# Side-chain substitutions in a minibinder against a DUF3467 protein

The starting design was an 83-residue minibinder, made of β-strands and a helix, with no reliably modelled position on its target, a DUF3467 domain-containing protein from Micrococcales. All structures and binding outcomes described here were predicted, not measured.

Target sequence: MNARPTNVSITMPPDQVTGVHADFVSAWHTQDVFVLDFAAVVGPGRPGEGPEGQPVTQVDAQVIARVKLPPSQVFEVMKALEQQLSAWEAETGRRPQPRG

Starting design: SNQALVDNDDPDRWALVVVRIDFFDKKDDSGKPIFTQSFFFHLDAGKSMVLDLDSLTAFAHGNAGFSDDIEYKIEIKIELMPQ

A model of the two together, with the target as the first chain:
Amino acid sequence: MNARPTNVSITMPPDQVTGVHADFVSAWHTQDVFVLDFAAVVGPGRPGEGPEGQPVTQVDAQVIARVKLPPSQVFEVMKALEQQLSAWEAETGRRPQPRG
Amino acid sequence: SNQALVDNDDPDRWALVVVRIDFFDKKDDSGKPIFTQSFFFHLDAGKSMVLDLDSLTAFAHGNAGFSDDIEYKIEIKIELMPQ
């Protein structure tokens, strides 16, 4: 009568343990998929010029990982992150306040 | 190029800068975008950043896969975050 339960086994390839560093994210979707583009700053800052001619520091970034999620997983990712953030706040007594 | 300067004048709080780019079909007068992409940046307290809007739009346009004959709108929102 009921569908058989799914058994999922997960492994971590040794060369993936370190992961990748990301500084910011961009999100978009198609009809069937959500896409997260994780980007990292590459190289040192360099002199640049702003829209009114003021000096600025130019920082270049590259997408280092593109992750595609089915719509059904988006809510689960949001919940997992909320739960981890709450646990981190309780353990450290801090709030997420990055200092560039 | 098309650039926007964003200032965080708050001495203590960082800001989340959200850039949303909406693309529209010129033949569709519904007002609904057919593709949307958002970028999320951290801006430290007391600092400024320059957004290269042409670069962000070109990147989003490439993801959308549309022809050159498409309209877009850009919205920039700044939200101050708790310490």

## The binder's strands and termini

Following p.Trp14Met/p.Phe35Lys/p.Gln83Val, the complex showed poorer predicted binding than the start. The variant lost aromatic rings from a loop and the third strand and changed the last residue. Neither design docked convincingly, so contacts could not explain the decline.

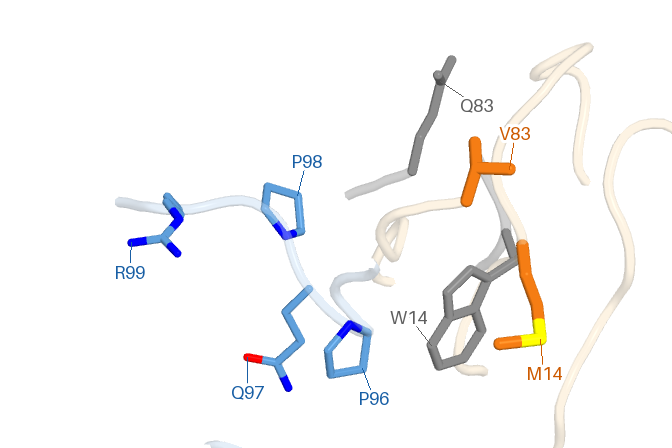
Substitutions p.Trp14Met/p.Gln83Val, with old side chains in gray, new ones in orange and target Pro96 to Arg99 in blue. The close-ups each come from a single predicted structure, whose polar contacts are dashed; the text goes by what most predictions agree on, which may be fewer bonds.

With p.Phe35Tyr/p.Ser38Phe/p.Ala45Ser, affinity was expected to decrease. These changes, two in the third strand and one in a loop, again left the binder's placement uncertain, and the start remained the working design.

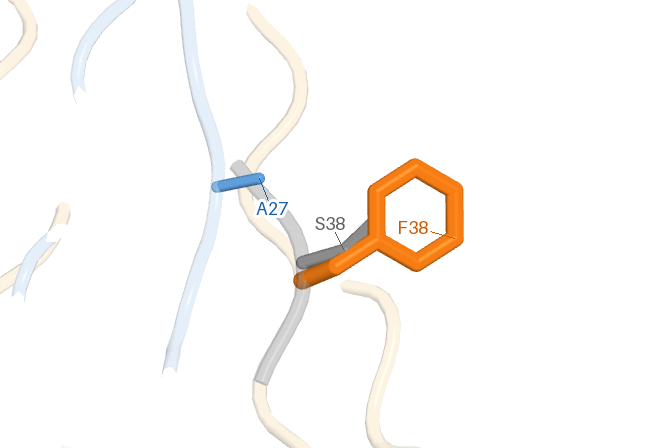
Substitution p.Ser38Phe beside target Ala27.

The combination p.Gln3Lys/p.Leu5Trp/p.Ser38Glu greatly improved predicted binding and was carried forward. A defined complex emerged. On the first strand, Lys3 hydrogen-bonded to the backbone of target Glu49 and lay against Pro51, while Trp5 covered target Pro51, Gln54 and Val56, a patch suited to a broad ring. On the third strand, the Glu38 backbone hydrogen-bonded to target Ser26 and to the Ala27 backbone, as in β-strand pairing. Such bonds do not require glutamate, and no single substitution could be credited.

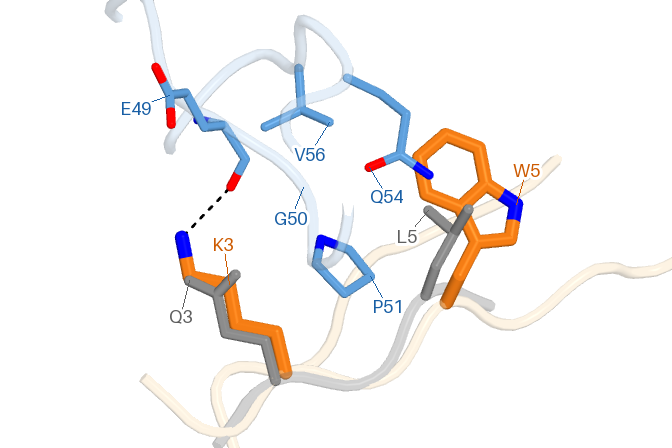
Substitutions p.Gln3Lys/p.Leu5Trp with target Glu49, Pro51, Gln54 and Val56.

## The target's tail and sheet

Incorporating p.Asp44Ile raised the computed affinity, and the substitution was kept. In this binder loop, aspartate had only grazed target Pro98 and Arg99. Isoleucine rested against Pro98 and Gly100, and binder Trp14 also gained contact with Pro98. A nonpolar side chain probably suited the proline ring better than a carboxylate, which is costly to remove from water.

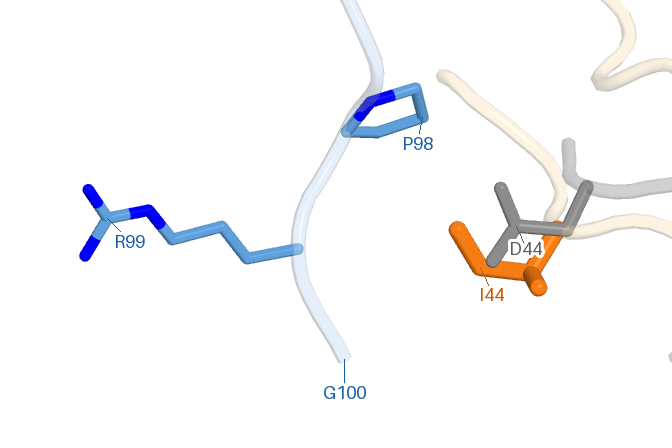
Substitution p.Asp44Ile with target Pro98, Arg99 and Gly100.

Set against the working design, the p.Phe35Leu/p.Phe59Gly/p.Gln83Phe variant came out far behind in predicted affinity. Leu35 still met target Trp28, but Gly59 lost the phenylalanine's contacts with target Asp37 and Val63, and may also have loosened the binder's helix. Residue 83 traded a backbone hydrogen bond to target Arg95 for packing along Arg95, Pro96 and Gln97. New contacts from binder Trp14 to target Gln97 and from binder Val50 to target Gly50 did not compensate.

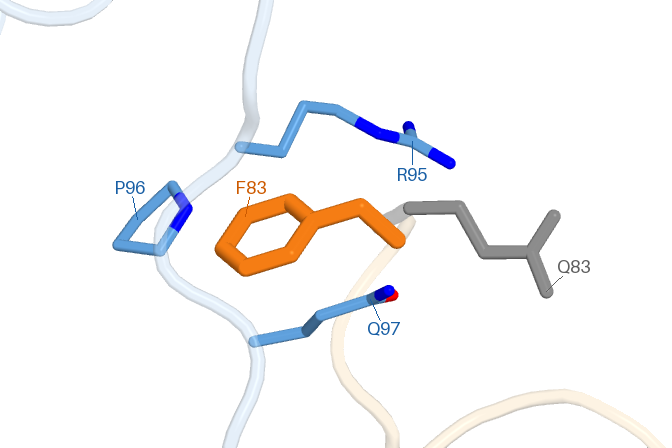
Substitution p.Gln83Phe with target Arg95, Pro96 and Gln97.

The modelled effect of p.His42Val/p.Ile44Tyr/p.Asn63Val on binding was strongly detrimental. Previously, His42 and Ile44 had both touched target Pro98, while Asn63 on the helix had leaned on target Trp28 and hydrogen-bonded to Arg66. The variant no longer docked reliably, perhaps because two parts of the interface were disturbed at once.

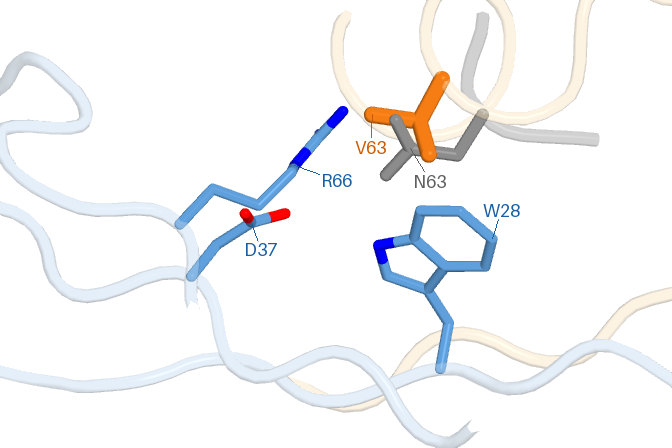
Substitution p.Asn63Val with target Trp28, Asp37 and Arg66.

After p.Gln37Asn/p.Phe39His/p.His61Ala, the complex showed improved predicted binding, and all three entered the working design. The shorter Asn37 stayed against target Trp28 but gave up a hydrogen bond to target Ser26, as did the binder's Glu38 backbone. His39 preserved the phenylalanine's packing against Ser26 and added a hydrogen bond to it. A polar ring plausibly suited that serine, although its contribution was not isolated. Helix position 61 had no lasting target contact in either form.

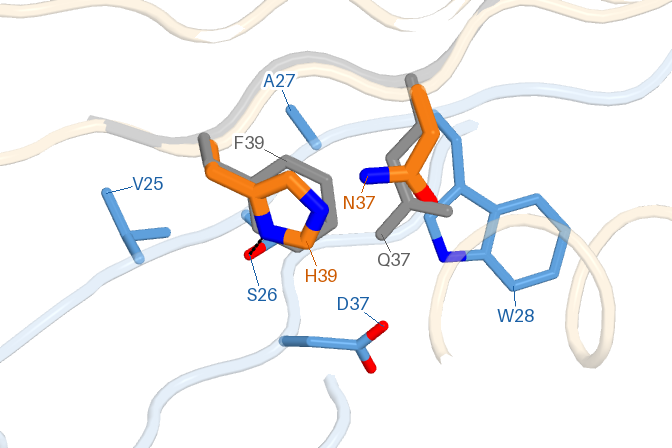
Substitutions p.Gln37Asn/p.Phe39His with target Val25 to Trp28 and Asp37.

## The binder's sheet, loops and helix

With p.Glu71Pro, affinity was expected to stay about level. Neither residue engaged the target from this position on the fifth strand, and the substitution was not kept.

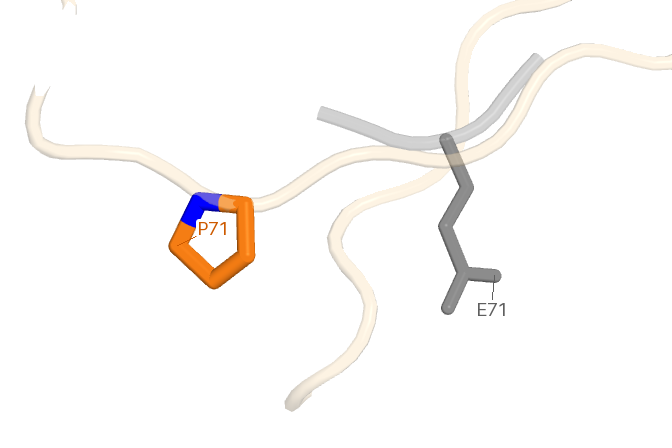
Substitution p.Glu71Pro, with the old binder laid onto the new pose and no target residue near enough to draw.

The combination p.Lys26Glu/p.Phe66Leu/p.Ser67Asp had essentially no effect on predicted binding and was set aside. All three loop positions lacked stable target contacts before and after, which probably explained why the added negative charge was tolerated.

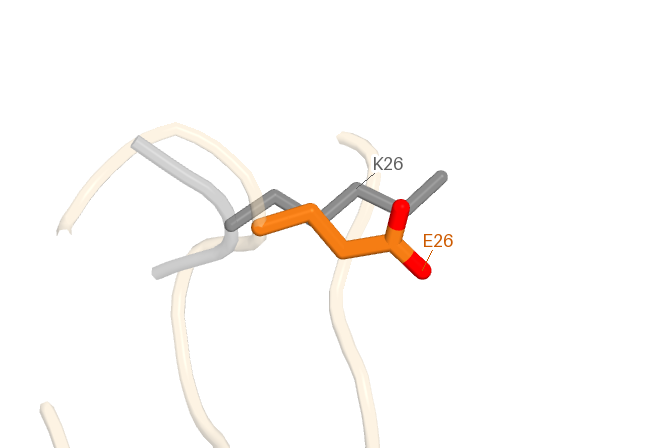
Substitution p.Lys26Glu, with no target residue near enough to draw.

Incorporating p.Phe35Val/p.His42Ser/p.Asn63Tyr sharply reduced the computed affinity. Val35 and Ser42 still reached target Trp28 and Pro98, respectively, but offered less surface than the rings they replaced. Tyr63 lay against target Trp28, Val35 and Arg66 without asparagine's hydrogen bond to Arg66, and binder Lys3 lost contact with target Gly50. Any of these losses could have contributed.

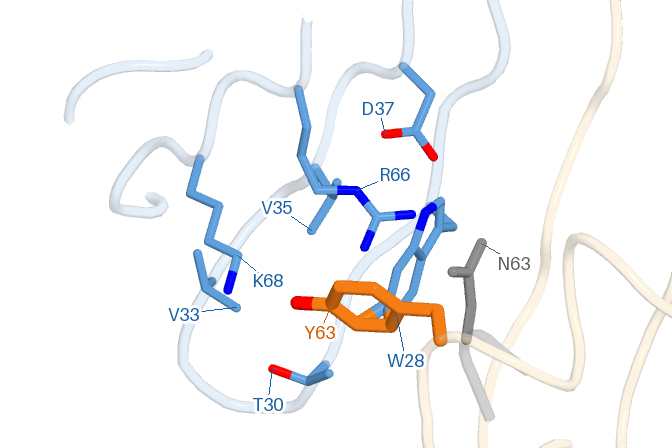
Substitution p.Asn63Tyr among target residues including Trp28, Val35 and Arg66.

The p.Lys73Glu variant came out about even with the working design in predicted affinity and was not retained. This charge reversal on the fifth strand lay outside the contact surface, and a new contact between binder Pro82 and target Arg95 brought no evident benefit.

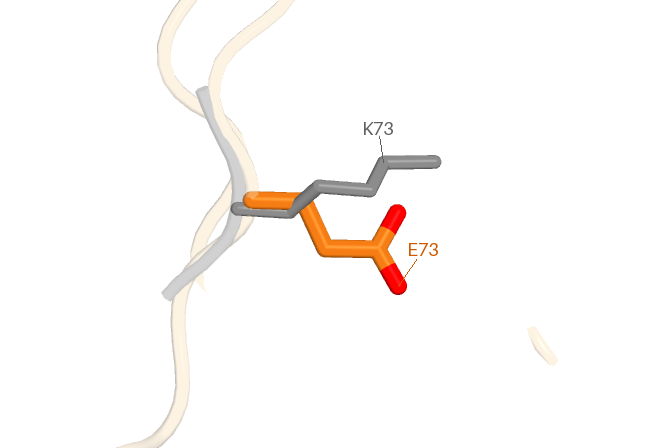
Substitution p.Lys73Glu, with no target residue within drawing range.

The modelled effect of p.Ser67Asp alone was neutral, and it was not kept. The loop residue again formed no persistent target contact, and binder Pro82 again met target Arg95 without apparent gain.

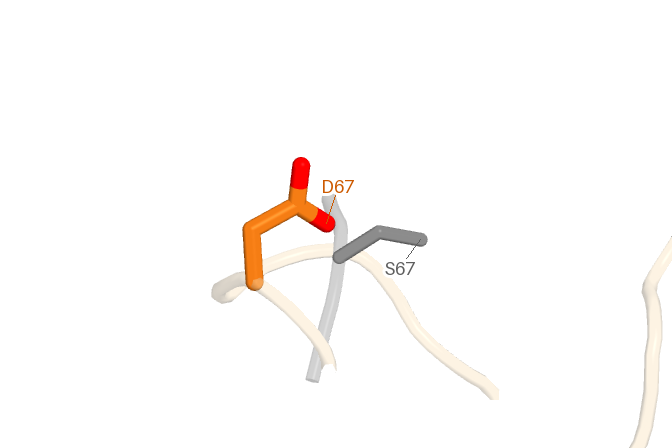
Substitution p.Ser67Asp, with no target residue close enough to show.

Following p.Ala60Ser, predicted binding was essentially unchanged, and alanine stayed. This helix position made no steady contact with the target. Binder Asn37 gained a hydrogen bond to the backbone of target Ala27, illustrating that an extra modelled bond need not improve a design.

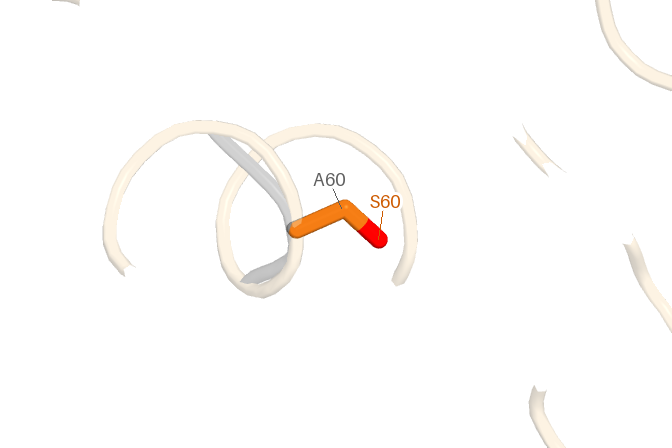
Substitution p.Ala60Ser, with no target residue near enough to draw.

With p.Pro82Asp, affinity was expected to hold steady. Near the binder's C-terminus, proline had only brushed target Arg95 and Gln97, and aspartate only brushed Arg95. No salt bridge appeared despite the opposite charges, and proline was retained.

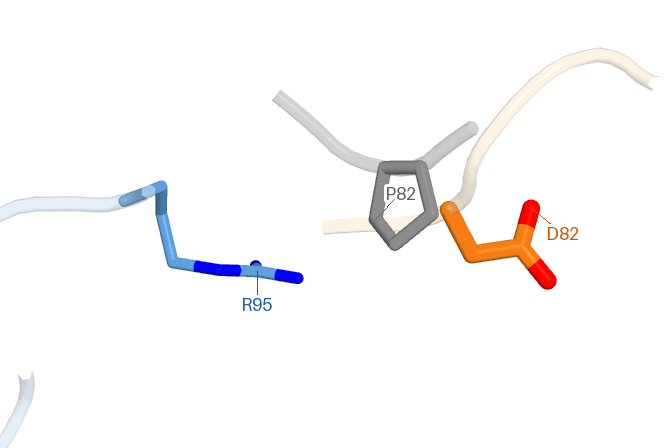
Substitution p.Pro82Asp beside target Arg95.

## Around target Ser26 and Asp37

The third-strand combination p.Thr36Leu/p.His39Gln/p.His42Glu weakened predicted binding. Position 36 remained marginal to the interface. Gln39 touched target Ser26 but lacked histidine's hydrogen bond, and Glu42 put a charged side chain against target Pro98 in place of a ring. These changes apparently outweighed the hydrogen bonds gained from binder Asn37 and Glu38 to target Ser26, and from binder Trp14 to the backbone of target Pro96.

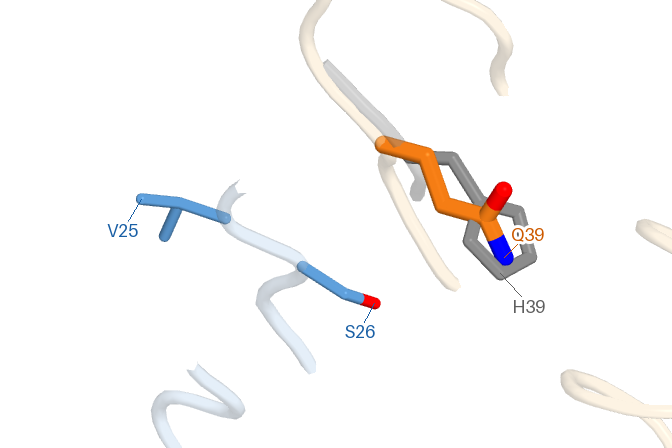
Substitution p.His39Gln with target Val25 and Ser26.

Incorporating p.Asn37Val/p.Phe59His/p.Pro82Trp lowered the computed affinity. Binder Val37 maintained contact with target Trp28. His59 touched and hydrogen-bonded to target Asp37 but lost phenylalanine's contact with target Val63. Trp82 engaged the target's tail more fully than proline, lying against Arg95 and Pro96 and hydrogen-bonding to Gln97. Loss of nonpolar packing at Val63 was a plausible cause, consistent with the Gly59 variant, although position 59 was never changed alone.

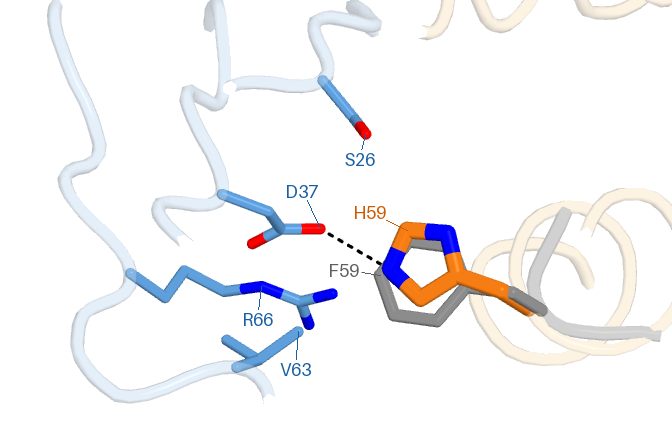
Substitution p.Phe59His with target Ser26, Asp37, Val63 and Arg66.

## The complete interface

The best design carried p.Gln3Lys/p.Leu5Trp/p.Gln37Asn/p.Ser38Glu/p.Phe39His/p.Asp44Ile/p.His61Ala. It had a confidently modelled interface and was predicted to bind far better than the start.

Final design: SNKAWVDNDDPDRWALVVVRIDFFDKKDDSGKPIFTNEHFFHLIAGKSMVLDLDSLTAFAAGNAGFSDDIEYKIEIKIELMPQ

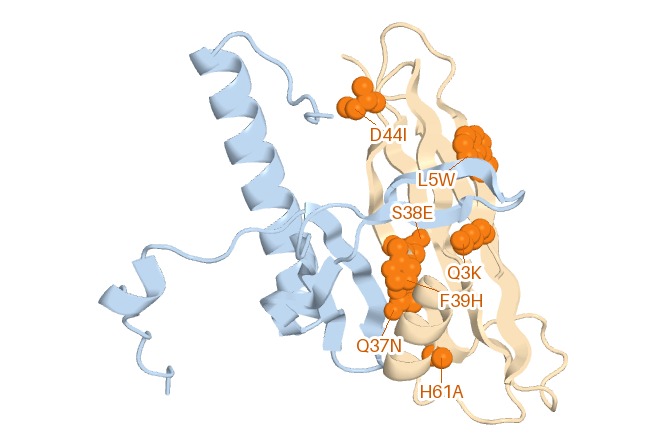
The final complex, with the target in pale blue, the binder in pale orange and side chains that differ from the start as orange spheres.

The predictions favored a binder whose third strand paired with the target, through backbone bonds from Glu38 and Phe40 to target Ala27 and Val25. Along that strand, the best design placed Phe41 against target Phe24, a hydrogen-bonding His39 against target Ser26, and Phe35 and Asn37 against target Trp28. Elsewhere, the favored arrangement had Lys3 and a large aromatic at position 5 around target Pro51, with Trp14, His42 and a nonpolar residue at 44 around target Pro98. From the helix, a hydrophobic ring at 59 reached target Val63 and a small amide at 63 bonded to target Arg66. Only the benefit of Ile44 was isolated by a single substitution.

The predictions disfavored aspartate at 44 and every variant that replaced binder Phe35, His42, Phe59 or Asn63, although those replacements always came with others. Charge changes away from the interface offered no predicted gain, and no variant that added contacts at the binder's C-terminus to an already docked design came out ahead.